Fitting a nanobody to a bacterial acylphosphatase

How does a protein cover exposed aromatic rings and prolines while also satisfying the charged side chains beside them? That is the problem this site on a bacterial acylphosphatase sets for a nanobody: nonpolar groups need a close fit, and charges taken out of water need partners. Every structure and outcome here is computed, and none has been checked by experiment.

The target: MTRSYHCVVTGKVQGVFFRAWVNDQAVALNLNGWVRNLNDGKIEVLLQGDEAKVAEMRTRLLVGPPLSQVADLKCEWMDYDTEHKGFEIR

The starting nanobody: QLQLVESGGGLVQAGGSMRLSCAASGSSSISILGWHRQAPGKQRELVAAIFRHGTDLDDSVKGRFTISRDNTKNTVYLQMNSLKVEDTAVYYCARMVMAPFKPEMYWGQGTQVTVSS

This is the structural model for those sequences.
């Protein structure tokens, strides 16, 4: 049974290298999952891996890349999910 | 000092192709490189990004544009195919240098791309 950390990022977060930045950071932390833009201007991130590394990724998401302004971050653990092998931009 | 030097812009007919180049000099730091564009009267918008483990393209250019790099020359390319008049803009090479808490952005001078109908 694989646990996933699901986050929704709100603010000035699209069109600012956010998805590329998330991918780069997640791979550097050895996390699997994905990131995507939502139609309402938010970003959705799913993270799988070591809990300490997931916590570090959450801290980084609060800051975001230089052109972004993160106004809110809502994250939740999910006790079931498909196992992801690697990190992708959707 | 980090420097970004763009080349390859100019005038092209709609339906045509053009390749932009961006020579990136300086640090061995992990970087995200990419292209933004700014059309007259509009805000600068992301076109494409290339990073250590992949690429990302804006939806408006998917299937028409490709971003690639040549690590031996420290150069990033934007191949633009099936060009449309709405692709007319100043194209800026951009580099985000990764630092633990404060990533920094560096911009080129820009190169004009004009697509005529």
């Amino acid at each position: 049974m694989t646990r996933s950390y699901h986050c929704v990022v709100t603010g000035k977060v699209q069109g600012v290298f956010f998805r590329a930045w998330v991918n780069d950071q997640a791979v550097a932390l050895n996390l699997n999952g994905w990131v995507r833009n939502l139609n309402d201007g938010k970003i959705e991130v799913l993270l799988q891996g070591d809990e300490a590394k997931v916590a570090e990724m959450r801290t980084r998401l609060l800051v975001g890349p230089p052109l972004s302004q993160v106004a809110d971050l809502k994250c939740e653990w999910m006790d079931y999910d498909t196992e992801h092998k690697g990190f992708e931009i959707r | 000092q980090l420097q970004l030097v763009e080349s390859g812009g100019g005038l092209v007919q709609a339906g045509g192709s053009m390749r932009l180049s961006c020579a990136a000099s300086g640090s061995s730091s992990i970087s995200i490189l990419g292209w933004h564009r700014q059309a007259p009267g509009k805000q600068r918008e992301l076109v494409a990004a290339i990073f250590r483990h992949g690429t990302d393209l804006d939806d408006s250019v998917k299937g028409r544009f490709t971003i690639s790099r040549d690590n031996t020359k420290n150069t990033v390319y934007l191949q633009m195919n099936s060009l449309k008049v709405e692709d007319t803009a100043v194209y800026y090479c951009a580099r985000m240098v990764m630092a633990p808490f404060k990533p920094e952005m560096y911009w080129g001078q820009g190169t004009q791309v004009t697509v005529s109908s």

We number each chain sequentially, without an antibody scheme. At the outset, the binder's Ile32, His36, Leu46, Ala49, Ala94, Met96 and Met105 surround target Phe17, while its Arg52 and Asp56 form salt bridges with target Asp24 and Arg19, respectively. Mutations are always in the binder, and each variant is built from and compared with the best design so far, the template.

We begin with Ile30→Gln and Asp56→Gln, a pair predicted to bind more weakly. Ile30 in CDR1 only grazes target Asp24, but Asp56 in CDR2 pairs with target Arg19 and rests against Ile89. The variant has no reliable pose, so the lost charge is only a suspect.

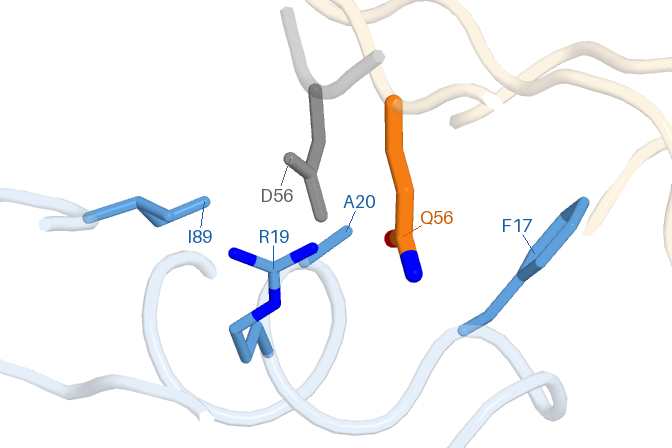
Asp56→Gln, with the old side chain gray, the new one orange, and target Phe17, Arg19, Ala20 and Ile89 blue. Dashes in these pictures mark polar contacts in a single prediction; the text goes by what most predictions agree on, which may be fewer bonds.

Ala49→Ile with Asp56→Lys is predicted to be harmful. Ala49 in CDR2 touches target Phe17, where isoleucine may be too bulky, and lysine would bring a positive charge toward target Arg19. With no dependable structure, either could be responsible.

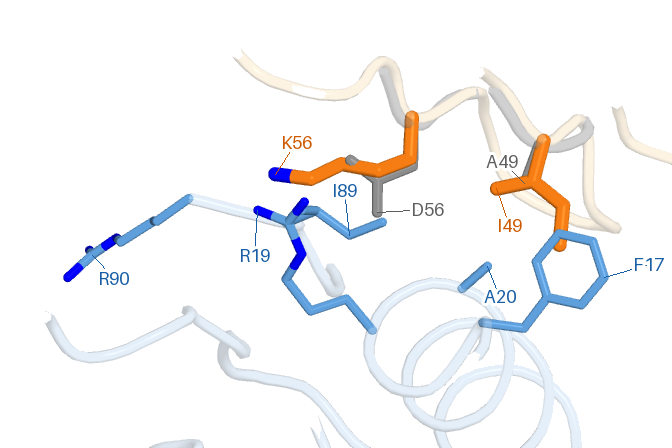
Ala49→Ile and Asp56→Lys, overlaid on the template's pose, near target Phe17, Arg19 and Ile89.

In CDR3, Met98→Thr with Lys102→Pro is predicted to bind more tightly. Where methionine lay against target Trp21, threonine contacts and hydrogen-bonds to target Asp24 and makes a backbone hydrogen bond with Gln25. A small polar residue seems to suit this polar stretch of helix. Position 102 has no lasting contact before or after, though proline may stiffen the loop. Binder Ile32 also gains target Asp24, and binder Phe101 reaches target Arg60 and Val63. We cannot divide the credit, and both mutations enter the template.

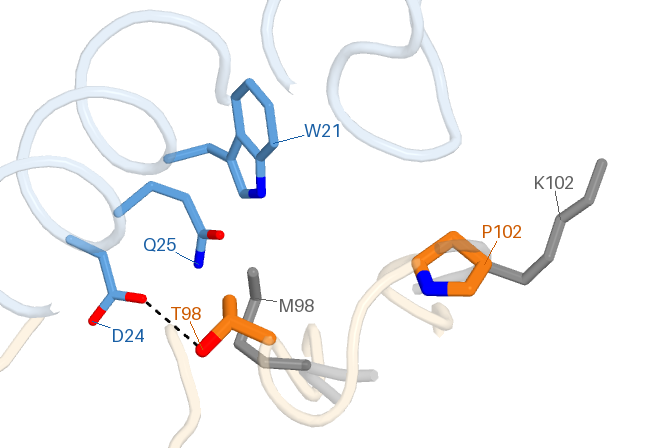
Met98→Thr and Lys102→Pro, with target Trp21, Asp24 and Gln25.

Ala49→Leu, on its own, is predicted to be very harmful. Alanine's methyl group sits against target Phe17, and with leucine the complex cannot be placed with confidence. The ring probably leaves no room for three more carbons.

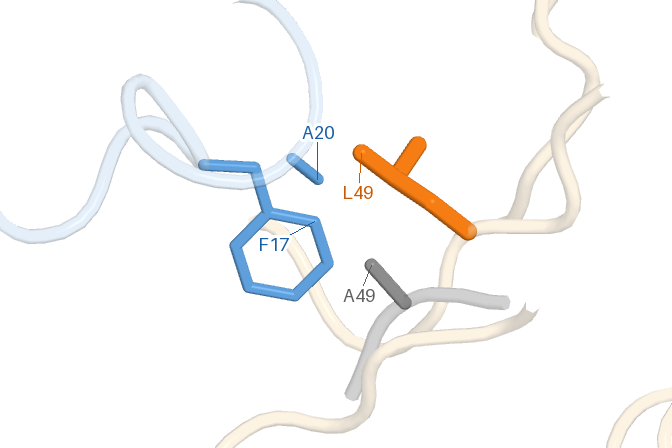
Ala49→Leu beside target Phe17 and Ala20.

With Ile30→Lys and Met96→Tyr, the nanobody is predicted to bind far more weakly. Ile30 is peripheral, whereas Met96 in CDR3 lies among target Phe17, Trp21, Pro65 and Pro66. No clear pose emerges, but a rigid ring plausibly fits badly where a flexible chain did well.

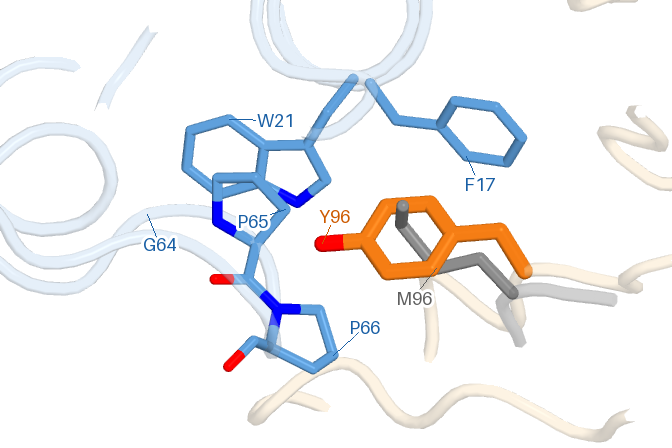
Met96→Tyr among target Phe17, Trp21, Pro65 and Pro66.

Next is Met96→Gly, which is predicted to weaken binding greatly. Glycine removes the side chain that touched those target rings, and the binding geometry becomes uncertain. This space apparently needs filling, although a looser backbone could contribute.

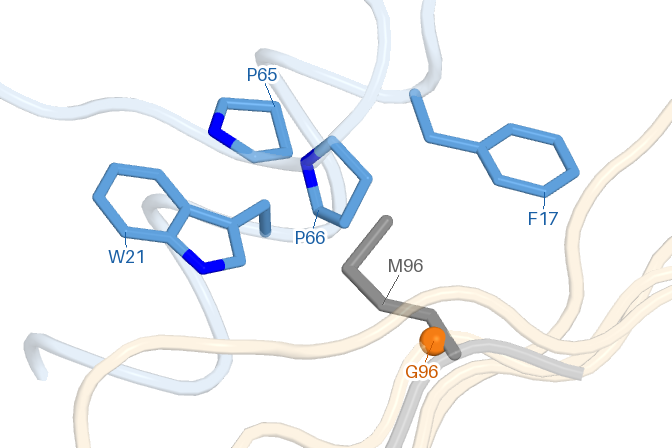
Met96→Gly, with target Phe17, Trp21, Pro65 and Pro66.

Combining Arg52→Ile with Ala94→Trp is predicted to be severely harmful. In this template Arg52 no longer holds a steady contact, while Ala94, at the base of CDR3, meets target Phe17. Crowding by tryptophan is the likelier cause, though we have no trustworthy pose to confirm it.

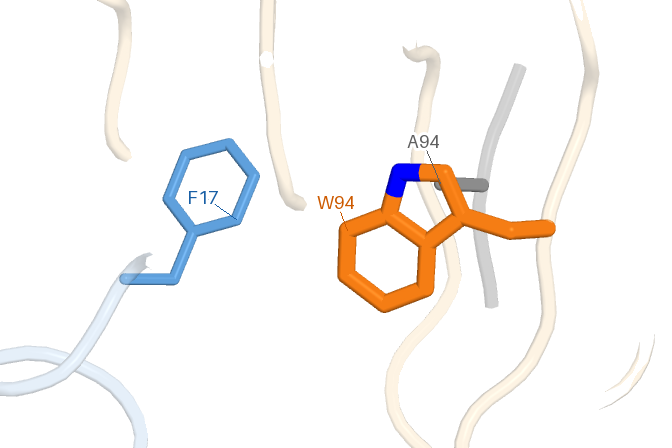
Ala94→Trp next to target Phe17.

The variant carrying Asp56→Asn and Ala94→Gly is predicted to bind more weakly. Asparagine trades the salt bridge with target Arg19 for a hydrogen bond and lets go of Ile89. Glycine no longer reaches target Phe17, and binder Met105 loses target Leu67. Charge pairing and packing suffer together, so either may account for the decline.

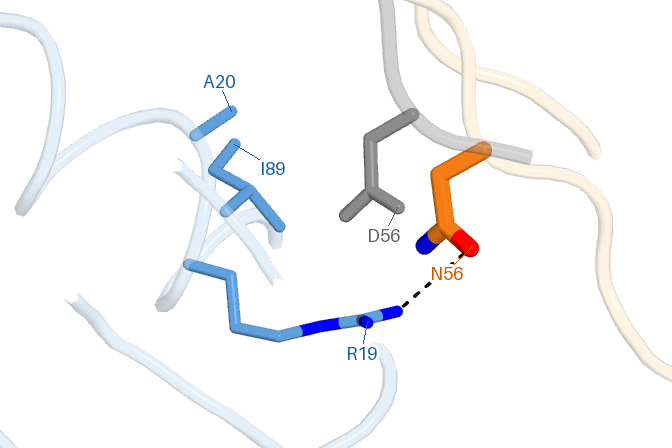
Asp56→Asn beside target Arg19, Ala20 and Ile89.

In CDR1, Ile32→Gly is predicted to be highly harmful. Isoleucine spans target Phe17, Ala20, Trp21 and Asp24, and without it no convincing complex is found. Its branched hydrocarbon probably seals the gap between the target's loop and helix.

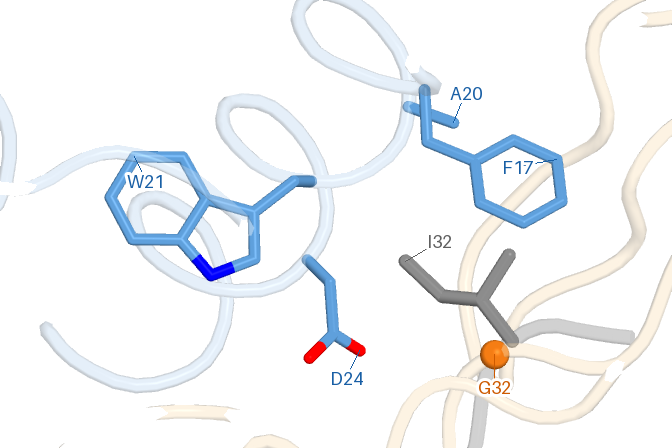
Ile32→Gly facing target Phe17, Ala20, Trp21 and Asp24.

Asp56→Tyr gives a variant predicted to bind much more weakly. Tyrosine cannot replace the salt bridge to target Arg19, and its ring may be too large for the space by Ile89. The pose is uncertain, so charge and size both remain candidates.

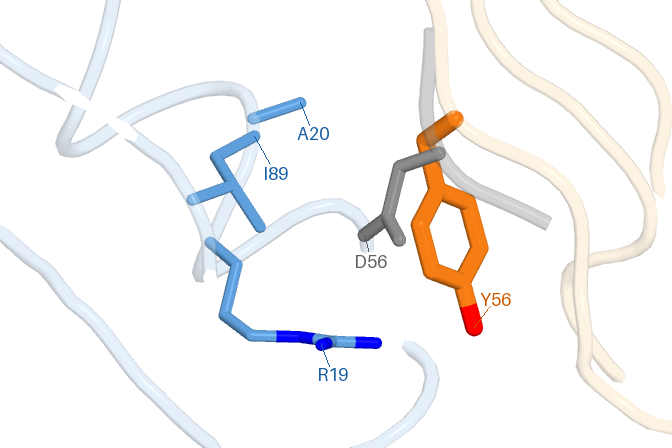
Asp56→Tyr near target Arg19, Ala20 and Ile89.

For His53→Val with Met96→Phe, the prediction is far weaker binding. In the template, His53 of CDR2 leans on target Val27 and Met96 fills the space by target Phe17 and Trp21. The variant cannot be placed reliably. It echoes the tyrosine result at 96, but neither aromatic is tested alone.

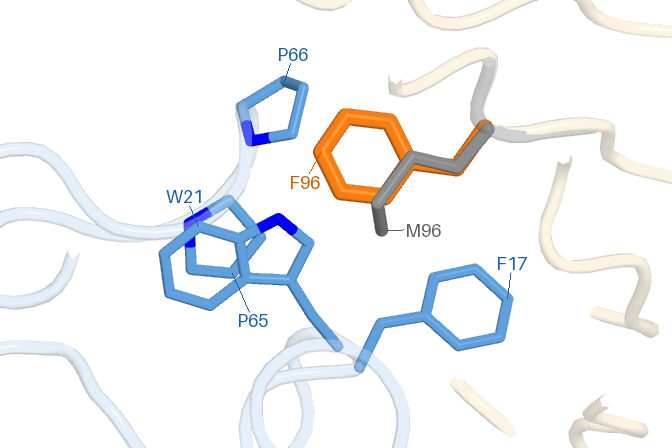
Met96→Phe, overlaid on the template's pose, among target Phe17, Trp21, Pro65 and Pro66.

Together, Met96→Ile and Thr98→Gln are predicted to be very harmful. Isoleucine branches next to the backbone and may fit poorly between the target's rings, while glutamine may overshoot threonine's hydrogen bond to target Asp24. Without a settled pose, both ideas are conjecture.

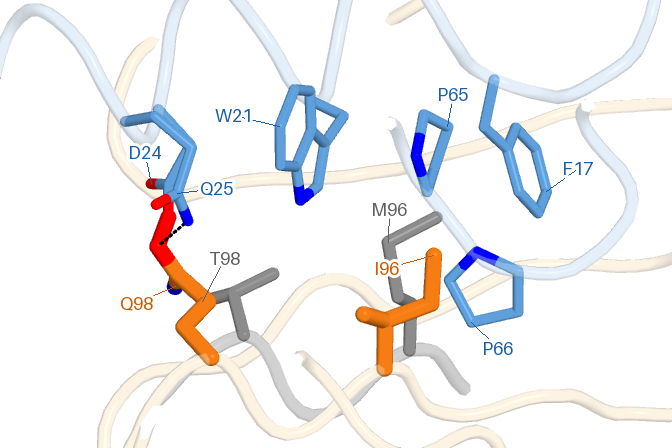
Met96→Ile and Thr98→Gln, with target Phe17, Trp21, Asp24 and Gln25.

Now take Pro103→Trp and Met105→Leu in CDR3, a variant predicted to bind more tightly. Proline touched target Trp21, Pro65 and Pro66. Tryptophan gives up Pro65 but adds the target's Gln25, Arg60, Val63 and Gly64, while leucine keeps methionine's contacts with target Phe17, Pro66 and Leu67. Meanwhile binder Phe101 loses target Arg60 and Val63, and binder Ile32 loses target Asp24. The broad indole looks like the source of the gain, though nothing isolates it. The template takes both mutations.

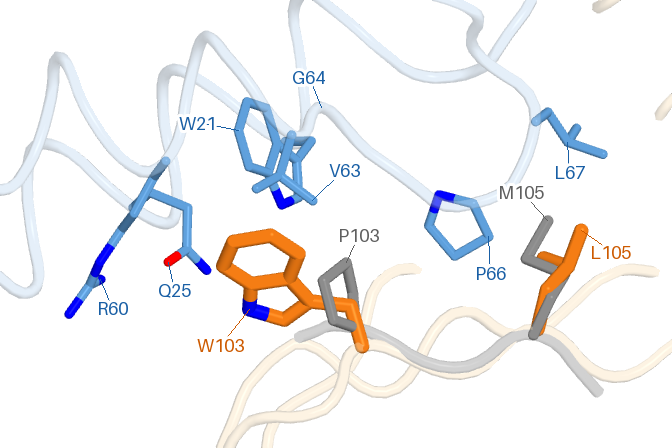
Pro103→Trp and Met105→Leu, with target Trp21, Arg60, Val63, Pro66 and Leu67.

Asp56→Glu is predicted to be harmful. Glutamate keeps the salt bridge and lies along target Arg19, but the contact with target Ile89 disappears. Charge alone seems insufficient, since aspartate's shorter reach serves both neighbors.

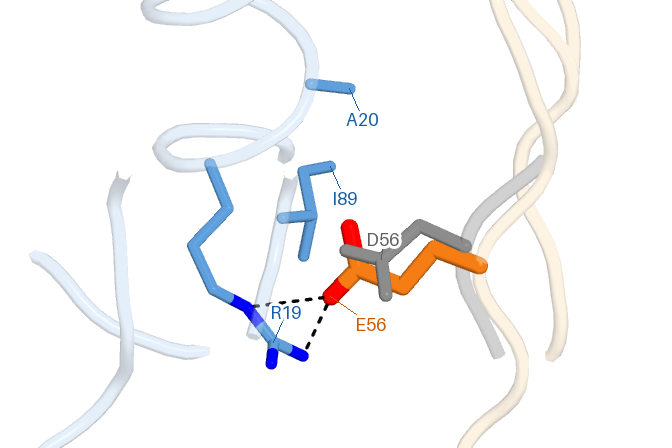
Asp56→Glu beside target Arg19, Ala20 and Ile89.

With Met96→Leu, the nanobody is predicted to bind more tightly. Leucine retains target Phe17, Trp21 and Pro66 and drops Pro65, so the contacts do not explain the gain. Perhaps it fills the space with less flexibility to lose than methionine, and without a bulky ring or isoleucine's early branch. Leu96 joins the template.

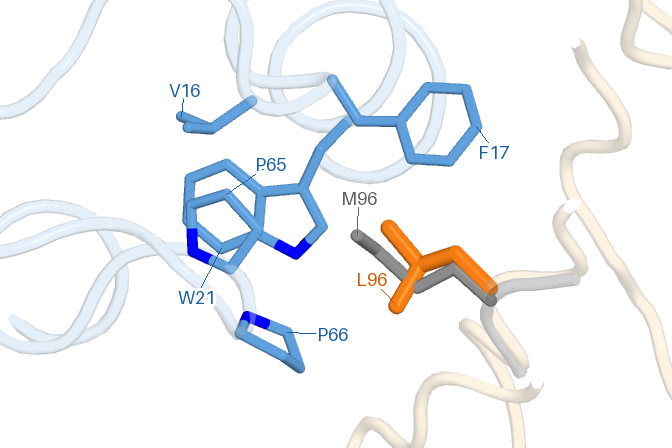
Met96→Leu among target Val16, Phe17, Trp21, Pro65 and Pro66.

On this template, Asp56→Glu returns and is predicted to bind far more weakly. Again the bridge to target Arg19 survives and Ile89 is lost. These contacts do not tell us why the penalty is larger now.

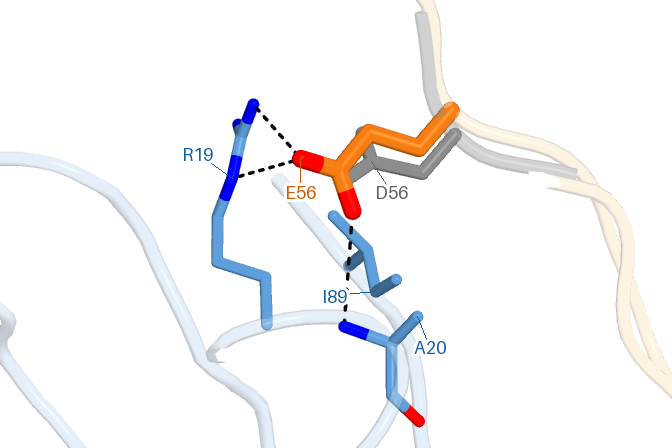
Asp56→Glu, with target Arg19, Ala20 and Ile89.

Asp56→Leu with Asp58→Glu is predicted to be strongly harmful. Leucine touches target Arg19 and Ile89 but carries no charge. Glu58 forms a salt bridge with that arginine, which Asp58 only brushed, and binder Leu46 loses its backbone hydrogen bond with target Gly15. Moving the charge along CDR2 apparently does not make up for these losses.

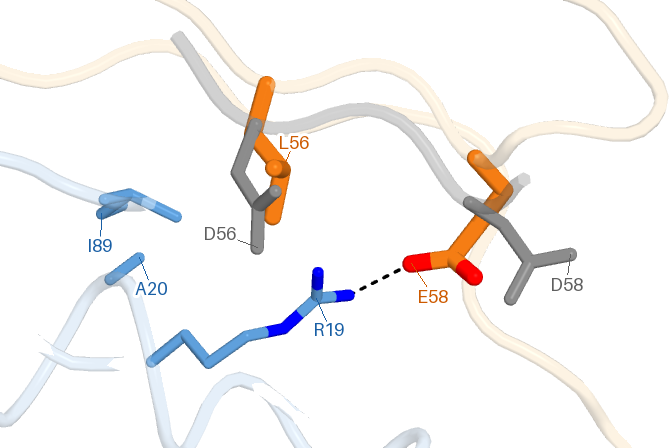
Asp56→Leu and Asp58→Glu near target Arg19, Ala20 and Ile89.

The best design therefore carries Met96→Leu, Met98→Thr, Lys102→Pro, Pro103→Trp and Met105→Leu. Its interface is modelled with confidence, and it is predicted to bind far more tightly than the starting nanobody.

Its sequence: QLQLVESGGGLVQAGGSMRLSCAASGSSSISILGWHRQAPGKQRELVAAIFRHGTDLDDSVKGRFTISRDNTKNTVYLQMNSLKVEDTAVYYCARLVTAPFPWELYWGQGTQVTVSS

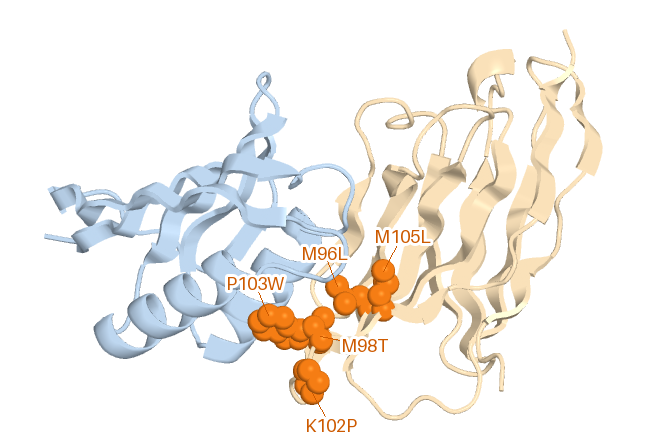
The final complex, with the target pale blue, the binder pale orange and the mutated side chains as orange spheres.

So what does this target want? The predictions favor a snug, largely nonpolar pocket for its Phe17, with small alanines at binder positions 49 and 94, isoleucine at 32 and leucine at 96, completed by His36, Leu46 and Leu105. They favor aspartate at 56, which has the charge for target Arg19 and the length to touch Ile89. On the evidence of paired mutations, they also favor a small hydrogen-bonding residue at 98 facing target Asp24, and a broad aromatic at 103 reaching from target Trp21 to Val63. They argue against enlarging the pocket's alanines, stripping 32 or 96 to glycine, and replacing Asp56, even with glutamate. Less certainly, they also disfavor rings or early branching at 96.